The target is a condensation domain-containing protein from Eubacteriales.

Target sequence: MLKLWGKLIKHHKIIRDAVLDTALTDDSARTVRAALNDFALALDIARPIWLPKNEADLTRFIVTRFYPDQFMESVDFDWLEIEIIGDDRKKN

Starting minibinder sequence: GEEELEATLDELDELLEAAEERGLEDIVSIAEYAHTDAIREVQISKGLNYPESKKSHDKFIDEHEDEVNEALKKRIDRLKKELEEAQ

Predicted structure:
Amino acid sequence: MLKLWGKLIKHHKIIRDAVLDTALTDDSARTVRAALNDFALALDIARPIWLPKNEADLTRFIVTRFYPDQFMESVDFDWLEIEIIGDDRKKN
Amino acid sequence: GEEELEATLDELDELLEAAEERGLEDIVSIAEYAHTDAIREVQISKGLNYPESKKSHDKFIDEHEDEVNEALKKRIDRLKKELEEAQ
């Protein structure tokens, strides 16, 4: 299980958030990408476009951002940030 | 205080813009997550779990603004040196 924290950020403050527990499929980046529809529903936003930088940032920083130009509709936040805050594989 | 952290975050934003204008992708990436990383550093130093909500996050920031600001300034100083060395 991975625990994922999705945050909508405006002026460096969280304006809305959601936490999802999700089954790990292949690797962390693919698991987060697969969770984007669930975050879109929980946060009441459009699903963002996934870019190669999103995968790279998750690998390097365990967090990734989606900017307004990754959404098909105009958005009222500066970015969506998804952070891995729990990984059951590392508790052993 | 709050005004000091806001000013530091403004400085981070300016640094990020400067790195973006120069196409310095590695510095841009580090700057993007510097605030989150600074918060995690302070949380770890206090033996606290990562927040799982906006409420817990905001309370932590309110309680530890000075330490978060100091951790963030450390990261900004490091990034400024990298920006100068990239010239």

All structures and binding effects described here were predicted by computation rather than measured in a laboratory.

## Round 1: P51D

The binder mutation P51D was predicted to bind much more weakly than the starting design, which remained the reference. This loop proline had rested against target W5, whereas aspartate found no lasting partner. Nearby, binder E52 lost its packing against target K3 and I85, and binder K54 lost a hydrogen bond to the target I14 backbone. A charge in place of the rigid, nonpolar ring may have unsettled the loop.

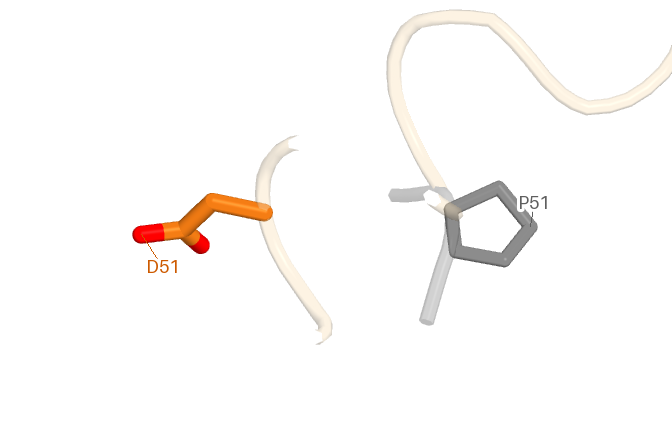
P51D, with no target residue near enough to draw; close-ups show the old side chain in gray, the new one in orange and target residues in blue. Here and below, any dashes link polar atoms that lie close in one sampled model; the text follows the consensus of the predictions, so the two can differ.

## Round 2: K54S

The calculation disfavored K54S, in binder helix 3. Lysine had lain along target I14 and I15, hydrogen bonding to the I14 backbone and, through its own backbone, to target D17. Serine kept only the I14 packing, probably being too short to hold this arrangement together.

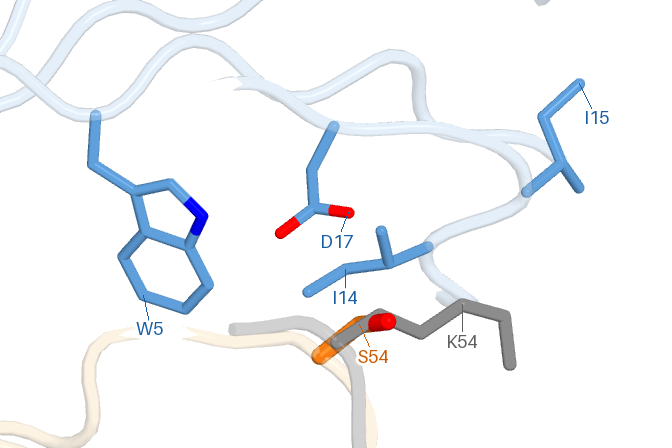
K54S beside target W5, I14, I15 and D17.

## Round 3: D26Q

D26Q, in binder helix 2, left predicted binding about the same and was not kept. Aspartate had formed a salt bridge with target R60, which the neutral glutamine only grazed. That charge pair therefore seemed to contribute little.

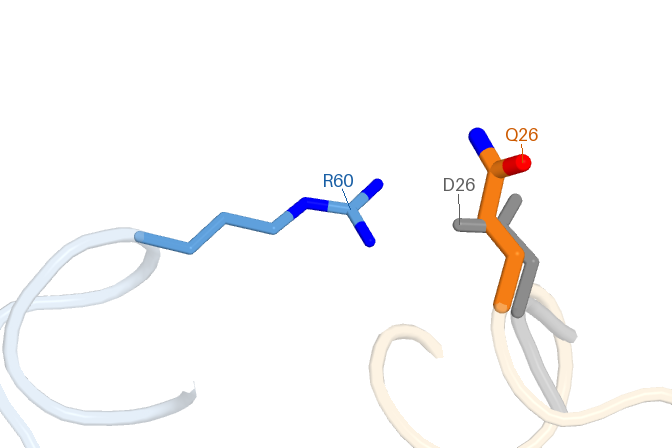
D26Q near target R60.

## Round 4: E32D

With E32D in helix 2, the modelled interface deteriorated sharply. Like glutamate, aspartate formed a salt bridge with target K53 and hydrogen bonds with target R65 and Y67, and it also avoided the like charge of target D57. However, it no longer lay against Y67, and binder S29 lost its hydrogen bond to target K53. Side-chain reach may matter here, although these changes hardly explain so large a drop.

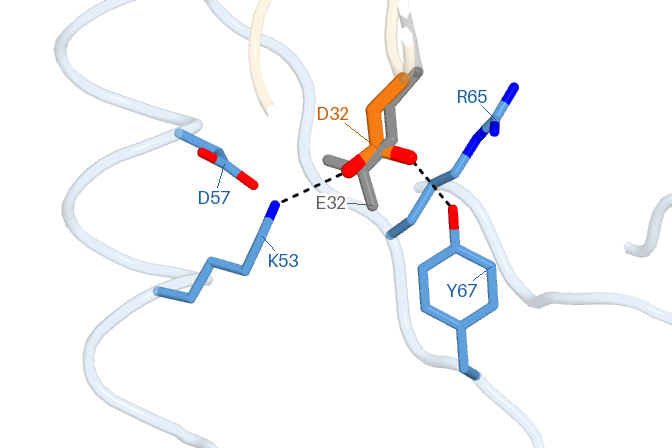
E32D among target K53, D57, R65 and Y67.

## Round 5: H35F

H35F, in helix 2, was predicted to bind more tightly and became the new reference. Histidine had only brushed target H12, while phenylalanine settled against it, suggesting that a less polar ring suited this target loop. Elsewhere, binder E52 gained a salt bridge with target K3, and binder K54 lost contact with target I15.

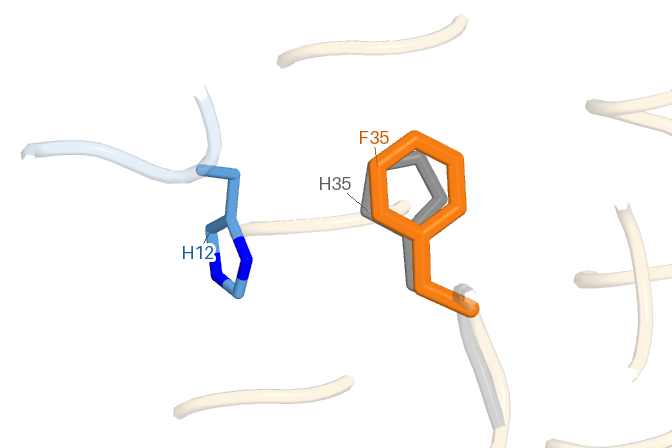
H35F next to target H12.

## Round 6: E32N

E32N was disfavored relative to the H35F reference. Asparagine retained the hydrogen bonds to target R65 and Y67 but gave up the Y67 packing and the salt bridge with target K53. The bond from binder S29 to target K53 disappeared again, hinting that glutamate helped organize its surroundings.

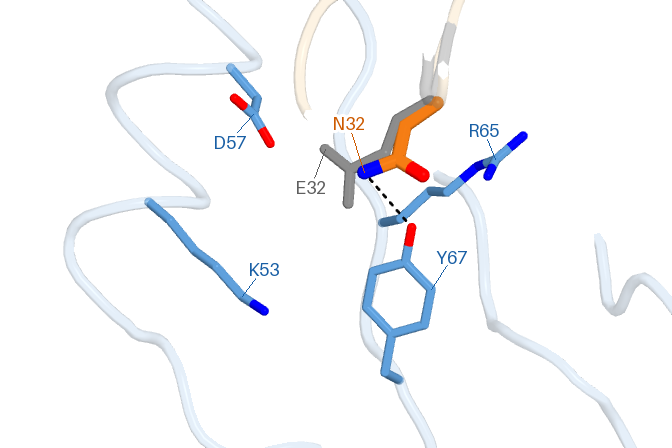
E32N with target K53, D57, R65 and Y67.

## Round 7: Y33R

The design carrying Y33R in helix 2 was predicted to bind more weakly. Tyrosine had nestled among target D57, F61, V63, T64 and R65, hydrogen bonding to D57 and the R65 backbone. Arginine held on to F61 alone. A flexible, charged chain apparently could not replace a ring that both covered this patch and positioned a hydroxyl group.

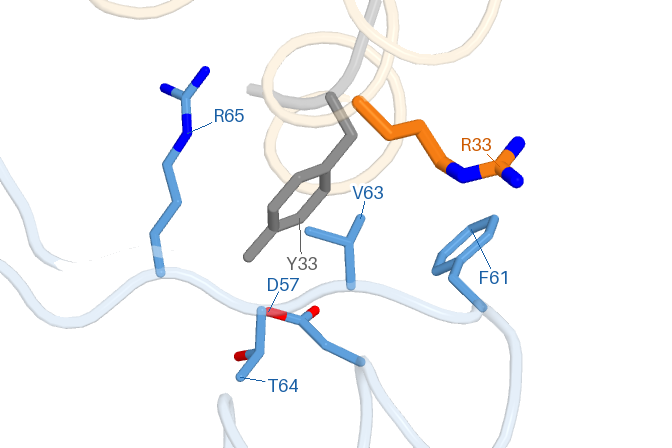
Y33R against target D57, F61, V63, T64 and R65.

## Round 8: L9Y

The calculation was indifferent to L9Y in helix 1, so leucine stayed. Either side chain leaned on target H12. Binder I30 gained contact with target F61 while binder T36 lost its hydrogen bond to target E81, changes that may have offset each other.

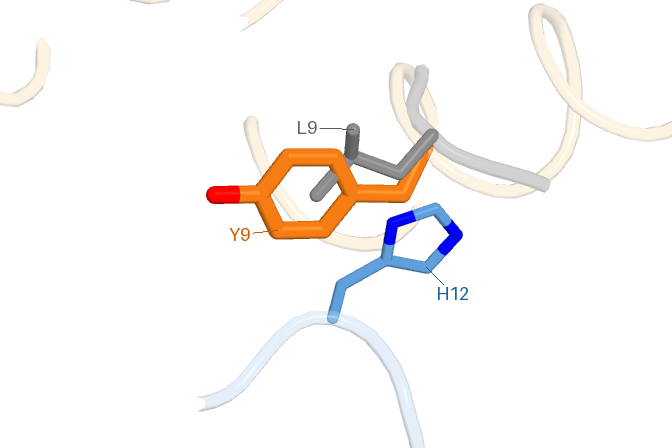
L9Y beside target H12.

## Round 9: K54H

The modelled interface deteriorated with K54H. Histidine gave up the lysine's contacts with target I14 and D17 and sat against target W5, V19 and I85 instead. Binder Y50 also lost its hold on target W5 and E83. The ring's new hydrophobic contacts seemingly did not repay these losses.

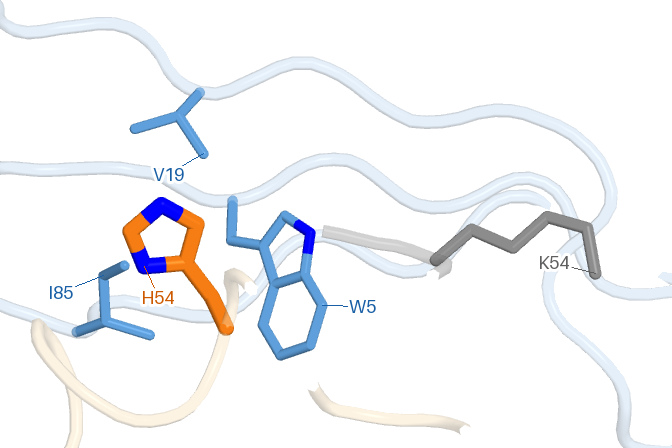
K54H with target W5, V19 and I85, the old binder superimposed on the new pose.

## Round 10: P51F

P51F made little difference to predicted binding and was not adopted. Phenylalanine met target W5 as proline had. Binder Y50 lost its contacts with target W5 and E83, while binder R40 gained packing against that glutamate. Taken with P51D, this suggested that nonpolar character mattered more here than the rigidity of proline.

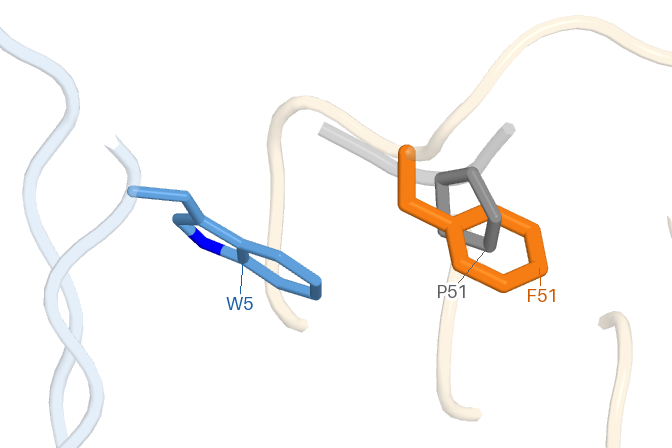
P51F next to target W5.

## Round 11: S53K

S53K, in the same binder loop, was strongly disfavored by the calculation. Serine had only skimmed target W5 and D17, and lysine made similarly faint contact with target D17 and V19. Elsewhere, binder D13 let go of target H12, and the salt bridge from binder E52 to target K3 broke. The local contacts did not explain the result, though the longer chain may have shifted how the binder sat.

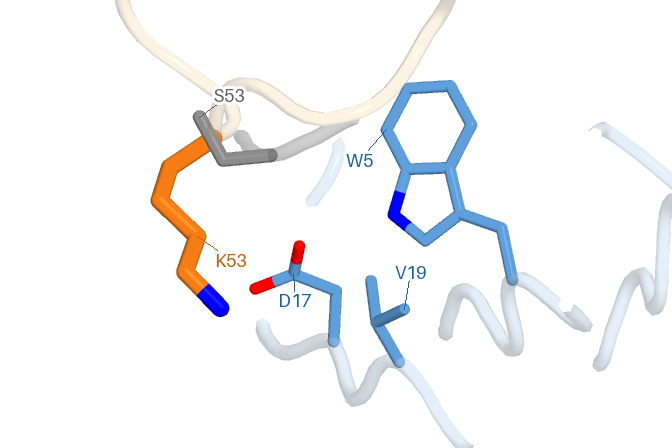
S53K near target W5, D17 and V19.

## Round 12: E32K

The charge reversal E32K was predicted to weaken binding. Lysine formed a salt bridge with target D57 in place of the one with target K53. It still lay against target Y67 but no longer hydrogen bonded to it. As with E32D and E32N, binder S29 lost its bond to target K53, so relieving a repulsion apparently did not make up for disturbing the wider network.

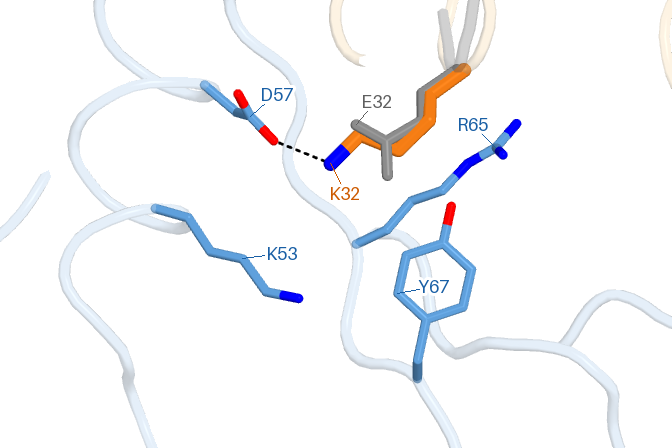
E32K among target K53, D57, R65 and Y67.

## Round 13: K54W

With K54W, the binder was predicted to bind far more weakly. Like histidine, tryptophan left target I14 and D17 for target W5, V19 and I85. Binder Y50 and P51 both came away from W5, and binder E52 lost its salt bridge with target K3. The bulky ring probably competed with the binder's own loop for this surface.

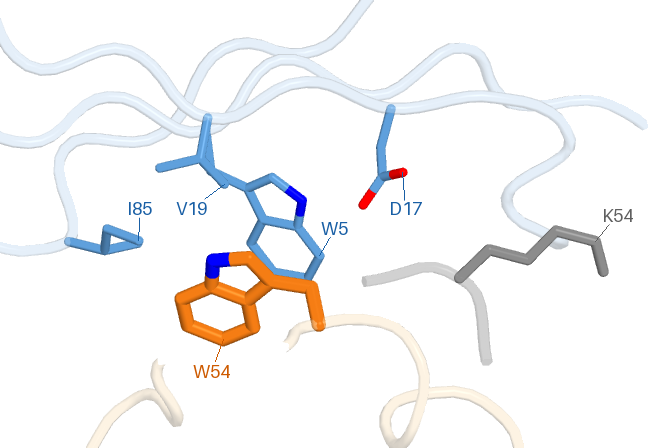
K54W with target W5, D17, V19 and I85, the old binder superimposed on the new pose.

## Round 14: H57R

The modelled interface improved with H57R in helix 3, and this mutation joined H35F in the reference. Arginine preserved the packing against target W5 and I14 and added a hydrogen bond to the target H12 backbone, plausibly because of its longer reach. Binder S29 also gained a hydrogen bond to target D57 and binder I30 met target F61, although binder P51 lost contact with target W5.

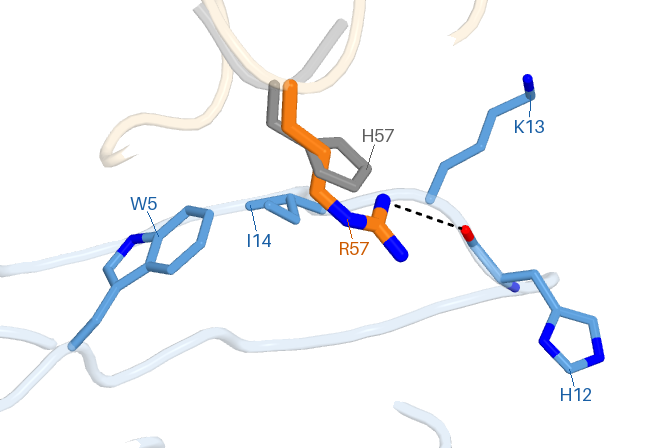
H57R beside target W5, H12, K13 and I14.

## Round 15: S45K

S45K, in helix 2, was neither favored nor disfavored against the updated reference, and serine was retained. Neither side chain engaged the target consistently, which likely explains why the added charge made little difference.

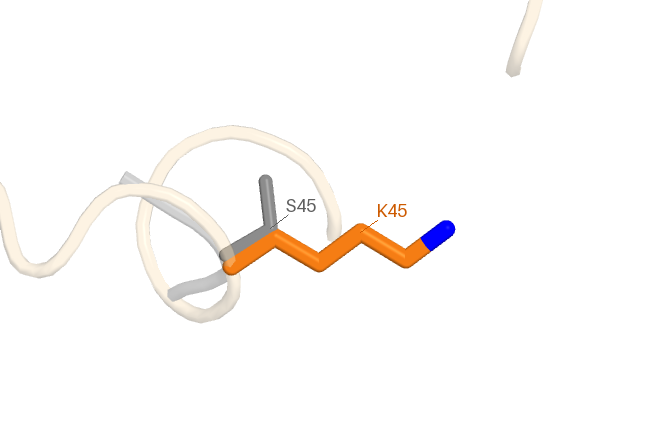
S45K, with no target residue close enough to be shown.

## Round 16: D26E

Predicted binding was essentially unchanged by D26E, which was not carried forward. Glutamate maintained the salt bridge with target R60, while binder S29 lost its hydrogen bond to target D57. Together with D26Q, this pointed to a tolerant position.

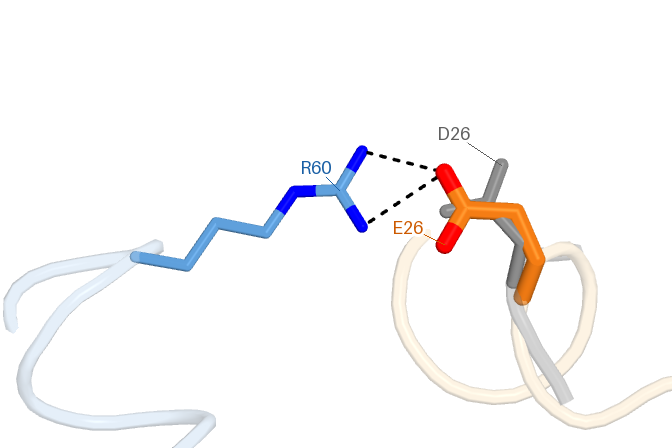
D26E near target R60.

## Round 17: F35Y

The modelled interface held steady with F35Y, and the reference kept phenylalanine. Both rings rested on target H12 and the hydroxyl added no contact, so the ring itself appeared to do the work.

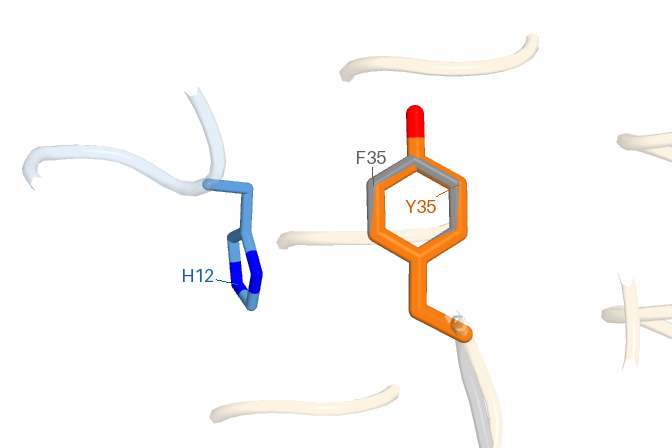
F35Y next to target H12.

## The final design and what the predictions favor

The best design combined H35F and H57R. It was predicted to bind more tightly than the start, and its interface was modelled with confidence.

Final sequence: GEEELEATLDELDELLEAAEERGLEDIVSIAEYAFTDAIREVQISKGLNYPESKKSRDKFIDEHEDEVNEALKKRIDRLKKELEEAQ

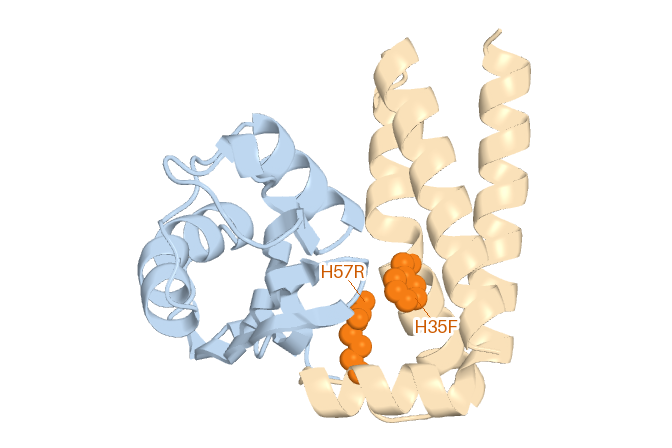
The final complex, with the target in pale blue, the binder in pale orange and the H35F and H57R side chains as orange spheres.

In binder helix 2, the predictions favor keeping E32, whose length and charge suit target K53 and Y67, and Y33, whose ring and hydroxyl fit the patch around target D57, F61 and R65. They also favor phenylalanine or tyrosine at binder position 35, against target H12. In helix 3 they prefer long side chains with polar tips: K54 along target I14, and R57 across target W5 and I14 to the H12 backbone.

In the binder loop, where Y50 and E52 contact the target's strands, the calculation favors a nonpolar residue at position 51 over aspartate, and the small serine at 53 over lysine. It also argues against shortening or reversing the charge of binder E32, replacing Y33 with arginine, or putting serine or a ring at position 54. Binder positions 9, 26 and 45 tolerated the mutations tried, with no predicted gain.